Side-chain edits in a minibinder against an Acer Gag-pol polyprotein

The starting design is a 68-residue minibinder modelled against a sequence from the Gag-pol polyprotein of Acer, possibly a single domain of it.

Target sequence: MSGNGGNGGGHEGASSTRPPLLTGLNYSQWKGKMESYICQIHDRAWMAVEDGYDLPMMTPAGGGQDVLKPKAQWNAQEFEASKWNRKAMHAMDENQYKLIQNTQIAKVAWDILQVAHEGTEVVKESKLQVLQTQFELLRMGEDECFNDFEIKLMDIVNQSHQLGDPYSDRRVKQKIMRSPR

Starting binder: QSSSPNSRYKVHAAVIKVDGKPVLLLFLVRFDANGRAVEADLLNSNSQRIPATEAERKAGEALLKKLQ

Predicted complex (target, then binder):
């Protein structure tokens, strides 16, 4: 992506229009943006994610273990808690992540995504560290034309953008200005 | 006047490895009146309690410790 506009692949998480898009390598950035997005909907929707919502349970008339209350018997507060859980779930599921298609509980969906992406975060951070080093060490070769240098620079910048850590236009410009010596 | 149970119930996920592969487990966790996680029952895909293997039971115990 030659534009380097600071966002890529629909990662805009605009507070009023779309939830942030989770890619395989931006989990840490997505997590913070999704929390903000869900909180913007309502604090109770975020509480359903963070704490989990209380299931409507009842003790059977004959005693024994508590069981799920039939929906026909739910009170207004139980319906409201379920509503906030559904709104949080909808925000996370809008981009159709296969990993969470079989759950309707927002906290479970959140935990699944965390587990699935924990190893990816370690790989991402290692790759970002390598890219940062490449960026800092990149110099235009004595016989290298500017086009060849710019291709290398933009490859580093684009990879960093794909990993959710974009370079600002100012920083890229400063690197270009300092590279010929 | 209908009262809620003395306990609160939430579903939590845990992961174990079976033959080197991650396997997702869902537990119905009971929280007592003091907010402590005291019980974790394994659930099937229909949210029904099912018997746990030893590995699954150990995962439930580890989950309870994390929730303290």
């Amino acid at each position: 992506m030659s534009g380097n506009g600071g966002n890529g692949g629909g990662h805009e998480g605009a507070s009023s229009t779309r939830p942030p898009l989770l890619t395989g390598l931006n989990y840490s950035q997505w997590k913070g943006k999704m929390e903000s997005y869900i909180c913007q909907i309502h604090d109770r929707a975020w509480m359903a994610v963070e704490d989990g919502y209380d299931l409507p349970m009842m003790t059977p008339a004959g005693g024994g273990q508590d069981v799920l209350k039939p929906k026909a018997q739910w009170n207004a507060q139980e319906f409201e808690a379920s509503k906030w859980n559904r709104k949080a779930m909808h925000a996370m599921d809008e981009n159709q992540y296969k990993l969470i298609q079989n759950t309707q509980i927002a906290k479970v969906a959140w935990d699944i995504l965390q587990v699935a992406h924990e190893g990816t975060e370690v790989v991402k951070e290692s790759k970002l560290q390598v890219l940062q080093t490449q960026f800092e060490l990149l110099r235009m070769g004595e016989d290298e034309c500017f086009n060849d240098f710019e291709i290398k620079l933009m490859d580093i910048v684009n990879q960093s953008h794909q990993l959710g850590d974009p370079y600002s236009d100012r920083r890229v410009k400063q690197k270009i200005m300092r590279s010929p010596r | 006047q209908s009262s809620s149970p003395n306990s609160r119930y939430k579903v939590h996920a845990a992961v174990i490895k079976v033959d080197g592969k991650p396997v997702l487990l869902l537990f119905l966790v009971r929280f007592d009146a003091n907010g402590r996680a005291v019980e974790a029952d394994l659930l099937n895909s229909n949210s029904q309690r099912i018997p746990a293997t030893e590995a699954e039971r150990k995962a439930g115990e580890a989950l309870l410790k994390k929730l303290q």

The binder lays its first strand along a target loop, with Y9 hydrogen bonded backbone to backbone with target L55. Binder R8 and K10 form salt bridges with target D54, while P5 and R49 reach further along the loop, around target D66. Binder V11, H12, L24 and L26 cover a mostly helical patch made of target I105, K107, V108 and I112. Nothing here has been made or assayed; structures and outcomes alike are computed.

1. L to Q at position 26 improves predicted affinity over the starting design. Leucine, on the second strand, rests against target V108. Glutamine keeps that contact and adds a hydrogen bond to the backbone of target N102, so its amide probably suits the polar rim of this patch. Elsewhere, binder S3 gains a backbone pairing with target T59. This mutant becomes the incumbent, the design that further edits build on.

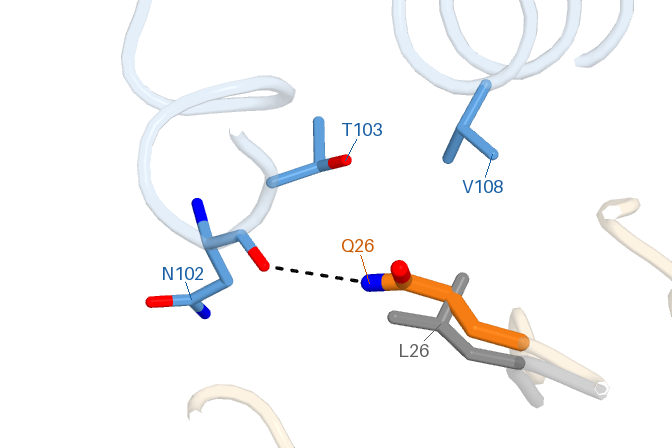
L to Q at position 26 beside target N102, T103 and V108, with the old side chain gray, the new one orange and target residues blue. Each close-up shows one of several predicted models, with close polar atoms joined by dashes; the text goes by what most predictions agree on, which may be fewer bonds.

2. Carrying H to A at position 12, the binder is predicted to bind worse than the incumbent. Histidine, on the first strand, lies against target K107, whereas alanine only grazes target V108. A methyl group seems too short to cover the lysine, though the loss of binder S3's pairing with target T59 may also matter.

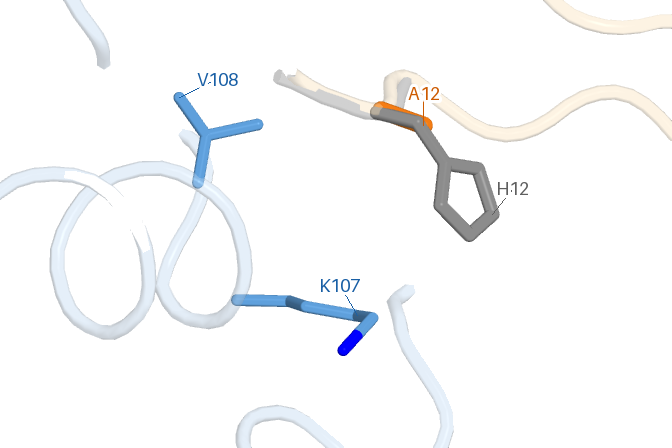
H to A at position 12, with target K107 and V108.

3. H to Y at position 12 is predicted to be roughly neutral for binding. Tyrosine meets target K107 as histidine does, suggesting that either flat ring can cover the lysine's long chain. Binder K10 loses its salt bridge to target D54 with no evident net cost. Histidine stays.

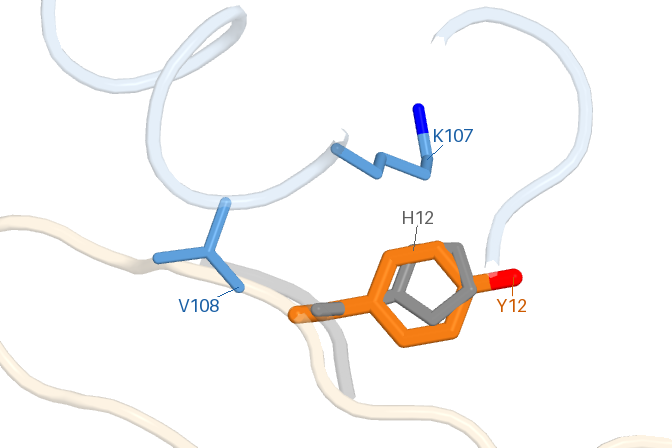
H to Y at position 12, with target K107 and V108.

4. With P to A at position 5, R to K at position 8 and R to H at position 49, predicted affinity falls sharply. In the incumbent, P5 touches target M57, M58 and D66, R8 pairs with target D54, and R49 engages target Q65 and D66. The mutant cannot be placed reliably on the target, so its contacts are unknown, and no single edit can take the blame.

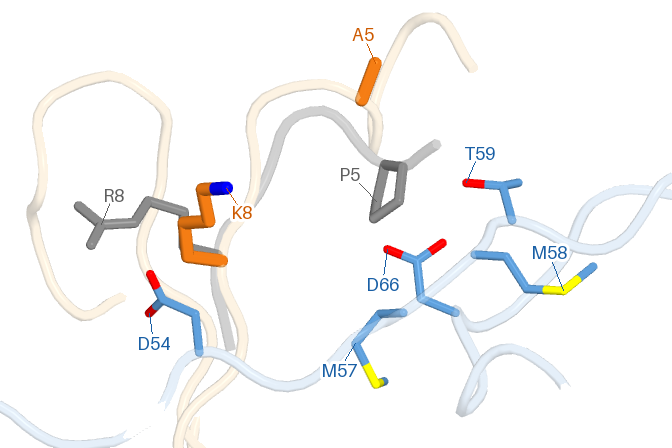
P to A at position 5 and R to K at position 8, overlaid on the earlier design's pose, with target D54, M57, M58 and D66.

5. Predicted affinity is badly compromised by R to L at position 49. From a binder loop, arginine lies along target Q65 and hydrogen bonds to the backbone of target D66. Leucine's side chain has no donor and merely brushes target L68. New hydrogen bonds from binder K10 and Q26 apparently cannot compensate.

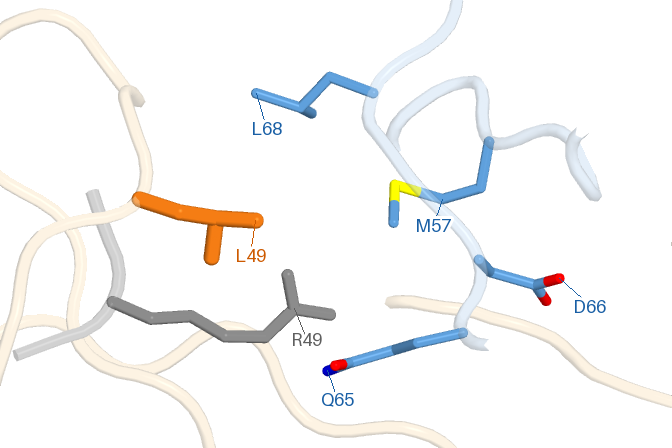
R to L at position 49, with target Q65, D66 and L68.

6. Carrying R to G at position 8, the binder is expected to bind far worse than the incumbent. The salt bridge to target D54 disappears, and glycine makes no lasting contact. Binder S3 and P5 also let go of target M57 to T59, so added flexibility in the first strand may compound the lost charge.

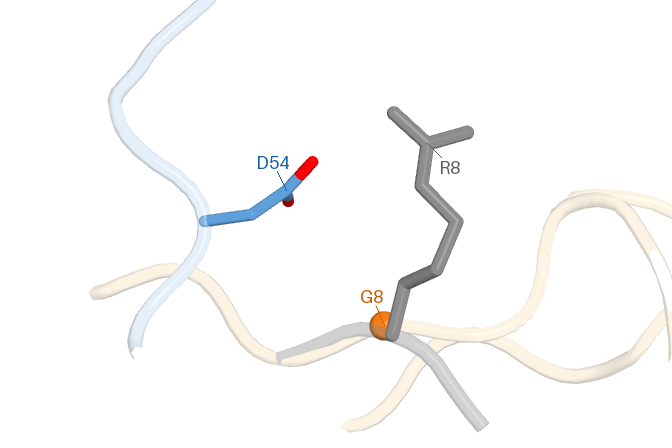
R to G at position 8, with target D54.

7. R to T at position 49 is predicted to be detrimental to binding. Threonine is polar but keeps none of arginine's contacts with target Q65 and D66. Taken with the leucine mutant, this suggests that the position needs reach as well as a hydrogen bond donor. The incumbent still carries only the edit at position 26.

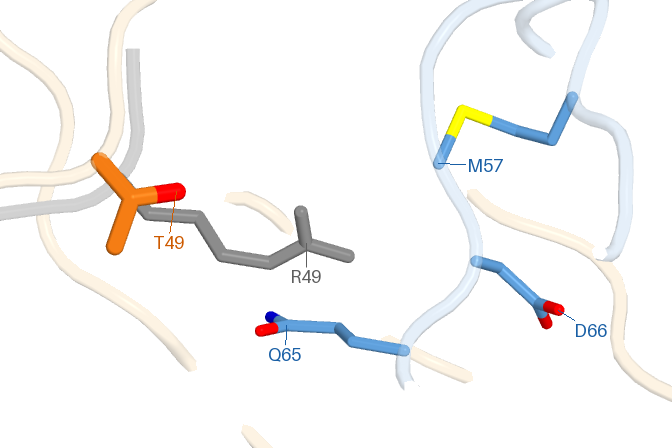
R to T at position 49, with target M57, Q65 and D66.

8. With L to P at position 24, modelled affinity rises. Proline retains leucine's contact with target I112 and also meets target L99. It often disrupts strands, but here it may reseat the second strand favorably: binder A13 now touches target V108, and binder Q26 hydrogen bonds to target T103. This mutant is the new incumbent.

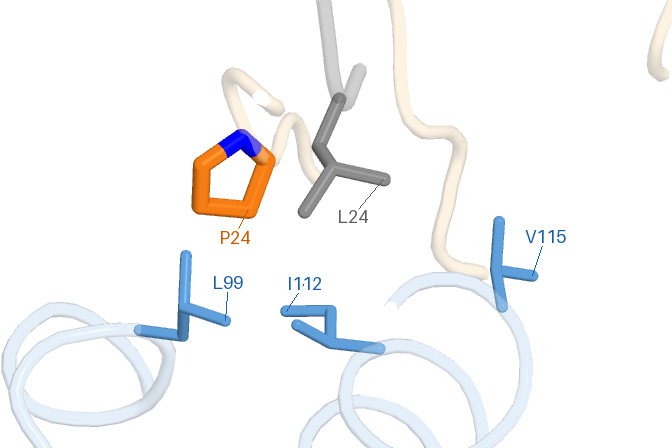
L to P at position 24, with target L99, I112 and V115.

9. For V to F at position 15, I to V at position 16 and S to L at position 47 together, predicted affinity is improved. On the first strand, phenylalanine offers a larger surface to target I112 and V115, which valine already touches, while position 16 has no stable contact before or after. In the loop, leucine settles on target I105, where serine only skims target L68. Extra nonpolar burial is a plausible cause, but no edit is isolated. All three enter the incumbent.

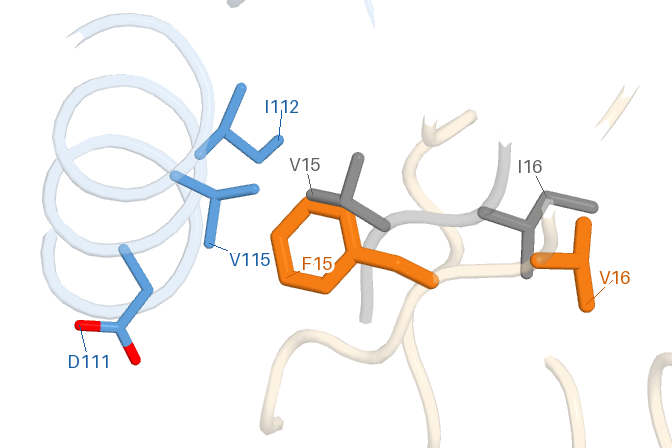
V to F at position 15 and I to V at position 16, with target D111, I112 and V115.

10. Carrying L to M at position 47, the binder is predicted to bind much like the incumbent. Methionine keeps the contact with target I105 and extends to target L55. Either nonpolar side chain seems adequate, and leucine is retained.

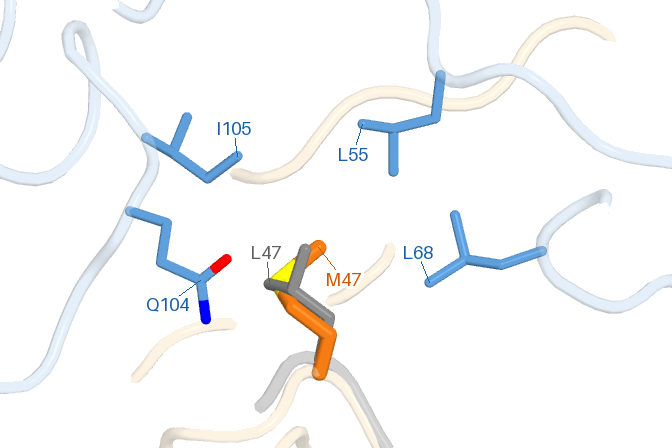
L to M at position 47, with target L55, L68, Q104 and I105.

11. P to K at position 5 is predicted to be about neutral. Lysine gives up proline's contacts with target M57 and M58, and binder S3 parts from target T59. However, binder S4 now hydrogen bonds to target M57 and D66, so the loop may have a comparable alternative grip. Proline stays.

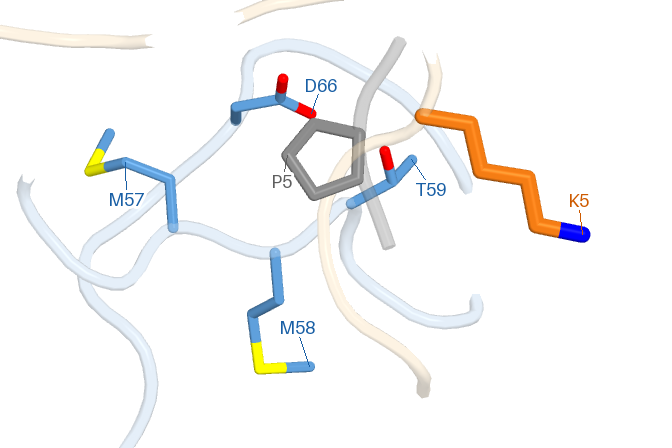
P to K at position 5, with target M57, M58, T59 and D66.

12. With Q to M at position 1, computed affinity stays about where it is. Both residues only skim the target loop around P60 and A61, probably leaving methionine too exposed to gain much from burial. The edit is not kept.

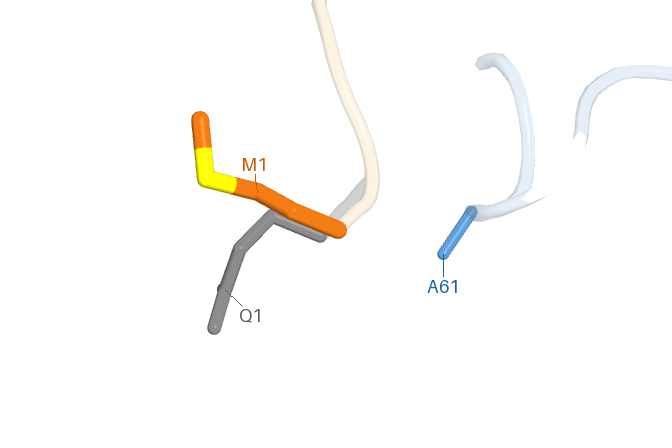
Q to M at position 1, with target A61.

13. Predicted affinity is essentially unaltered by S to T at position 2. Either residue in this binder loop leans on target M58, and the added methyl group finds no new partner. Serine remains.

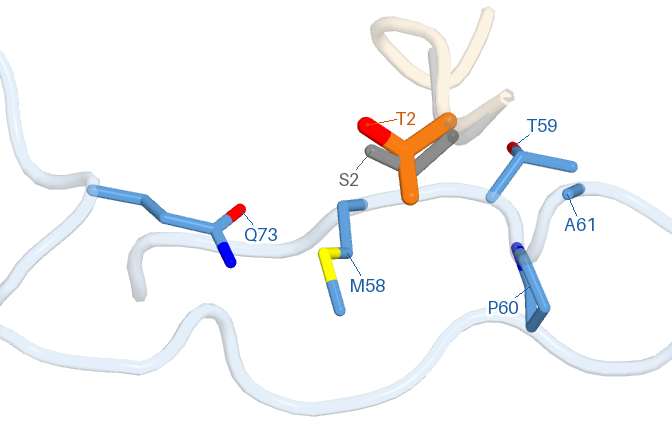
S to T at position 2, with target M58, T59, P60, A61 and Q73.

14. Carrying S to A at position 4, the binder is expected to bind like the incumbent. This loop position has only a glancing contact with target T59 either way, so the hydroxyl appears dispensable. The incumbent stands.

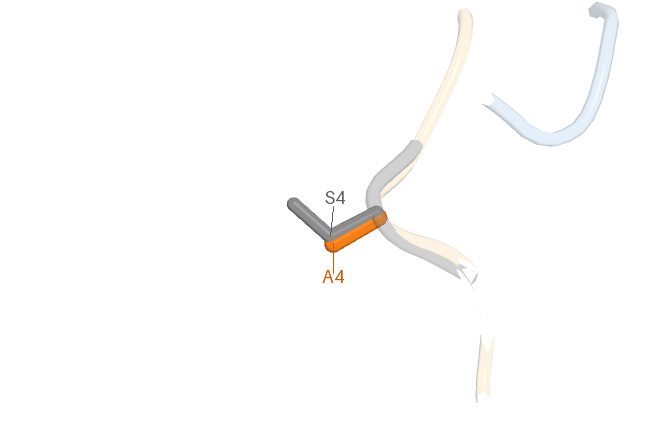
S to A at position 4, with no target residue near enough to draw.

15. Together, Q to A at position 1, P to Y at position 5 and A to E at position 13 are predicted to be detrimental. Position 1 loses its faint touch on target P60 and A61, and position 5 leaves target M57 and M58. Glutamate, on the first strand, still touches target V108 and forms a salt bridge with target K107, but it also presses against the like-charged target D111. Repulsion, a looser N-terminal loop or both could be responsible. None of the edits is kept.

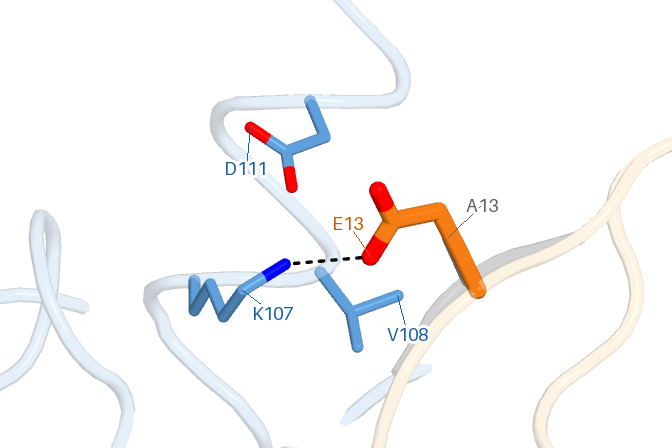
A to E at position 13, with target K107, V108 and D111.

16. With N to D at position 46, predicted affinity holds roughly level. Asparagine in this loop hardly reaches target Q104, and aspartate adds only a brush with target L68. The new charge seems too peripheral to matter, and asparagine stays.

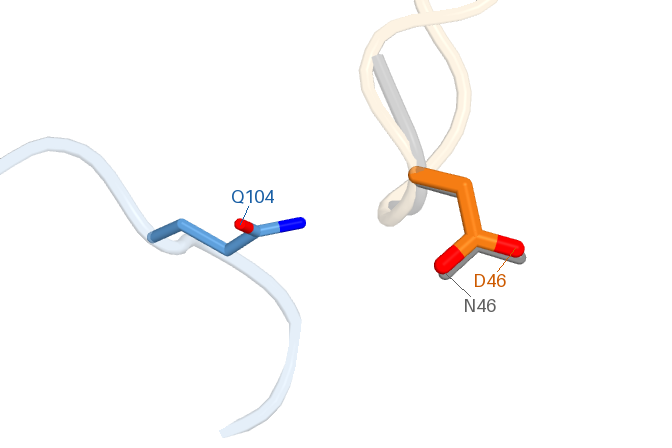
N to D at position 46, with target Q104.

17. Modelled affinity is about unchanged by E to K at position 39. Glutamate, on the third strand, has no persistent target contact, and lysine just reaches target Q65. That remoteness probably explains why the charge reversal is tolerated. The incumbent is retained.

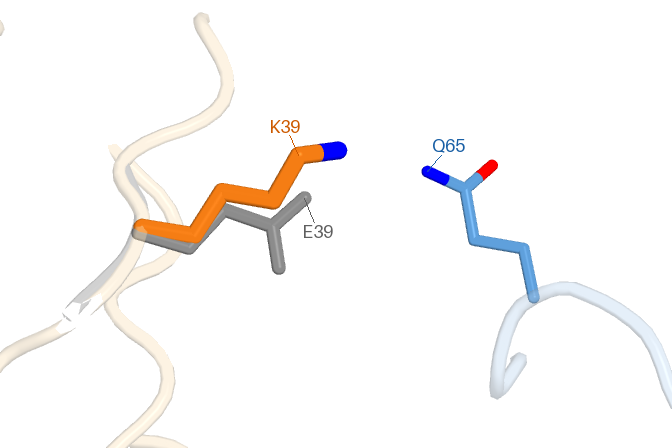
E to K at position 39, with target Q65.

The best design of the series is mutant 9, which has a confidently modelled interface and is predicted to bind far better than the start. It differs from the start by having F15, V16, P24, Q26 and L47.

Final binder: QSSSPNSRYKVHAAFVKVDGKPVPLQFLVRFDANGRAVEADLLNSNLQRIPATEAERKAGEALLKKLQ

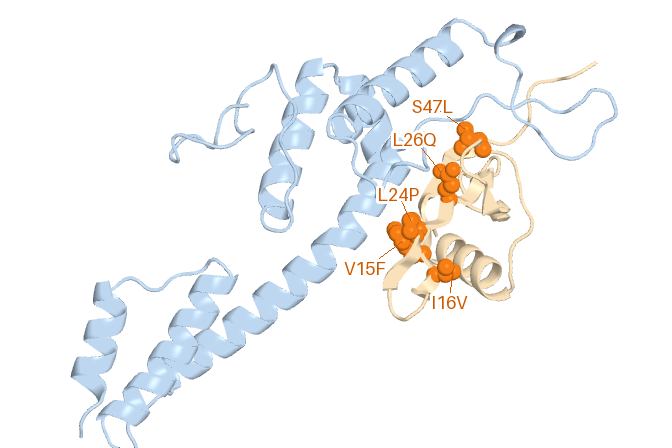
The whole final complex, with the target pale blue, the binder pale orange and side chains that differ from the start as orange spheres.

Along the target loop, the predictions favor long, charged side chains: binder R8 against target D54, and binder R49 reaching the backbone of target D66. Binder Y9, K10 and V11 also sit in the interface, but their preferences are untested. On and around the target helix, they favor a ring at binder position 12 against target K107, proline over leucine at 24, and glutamine at 26, which both touches target V108 and hydrogen bonds to the adjoining loop. Larger nonpolar residues at binder positions 15 and 47 are favored as part of a set with V16, and leucine or methionine serves at 47.

The single edits at binder positions 1, 2, 4, 5, 39 and 46 make little predicted difference. The changes to avoid are stripping the side chain from binder position 8, shortening it at 49 and removing the ring at 12. With less certainty, the predictions also argue against an acid at binder position 13, next to target D111.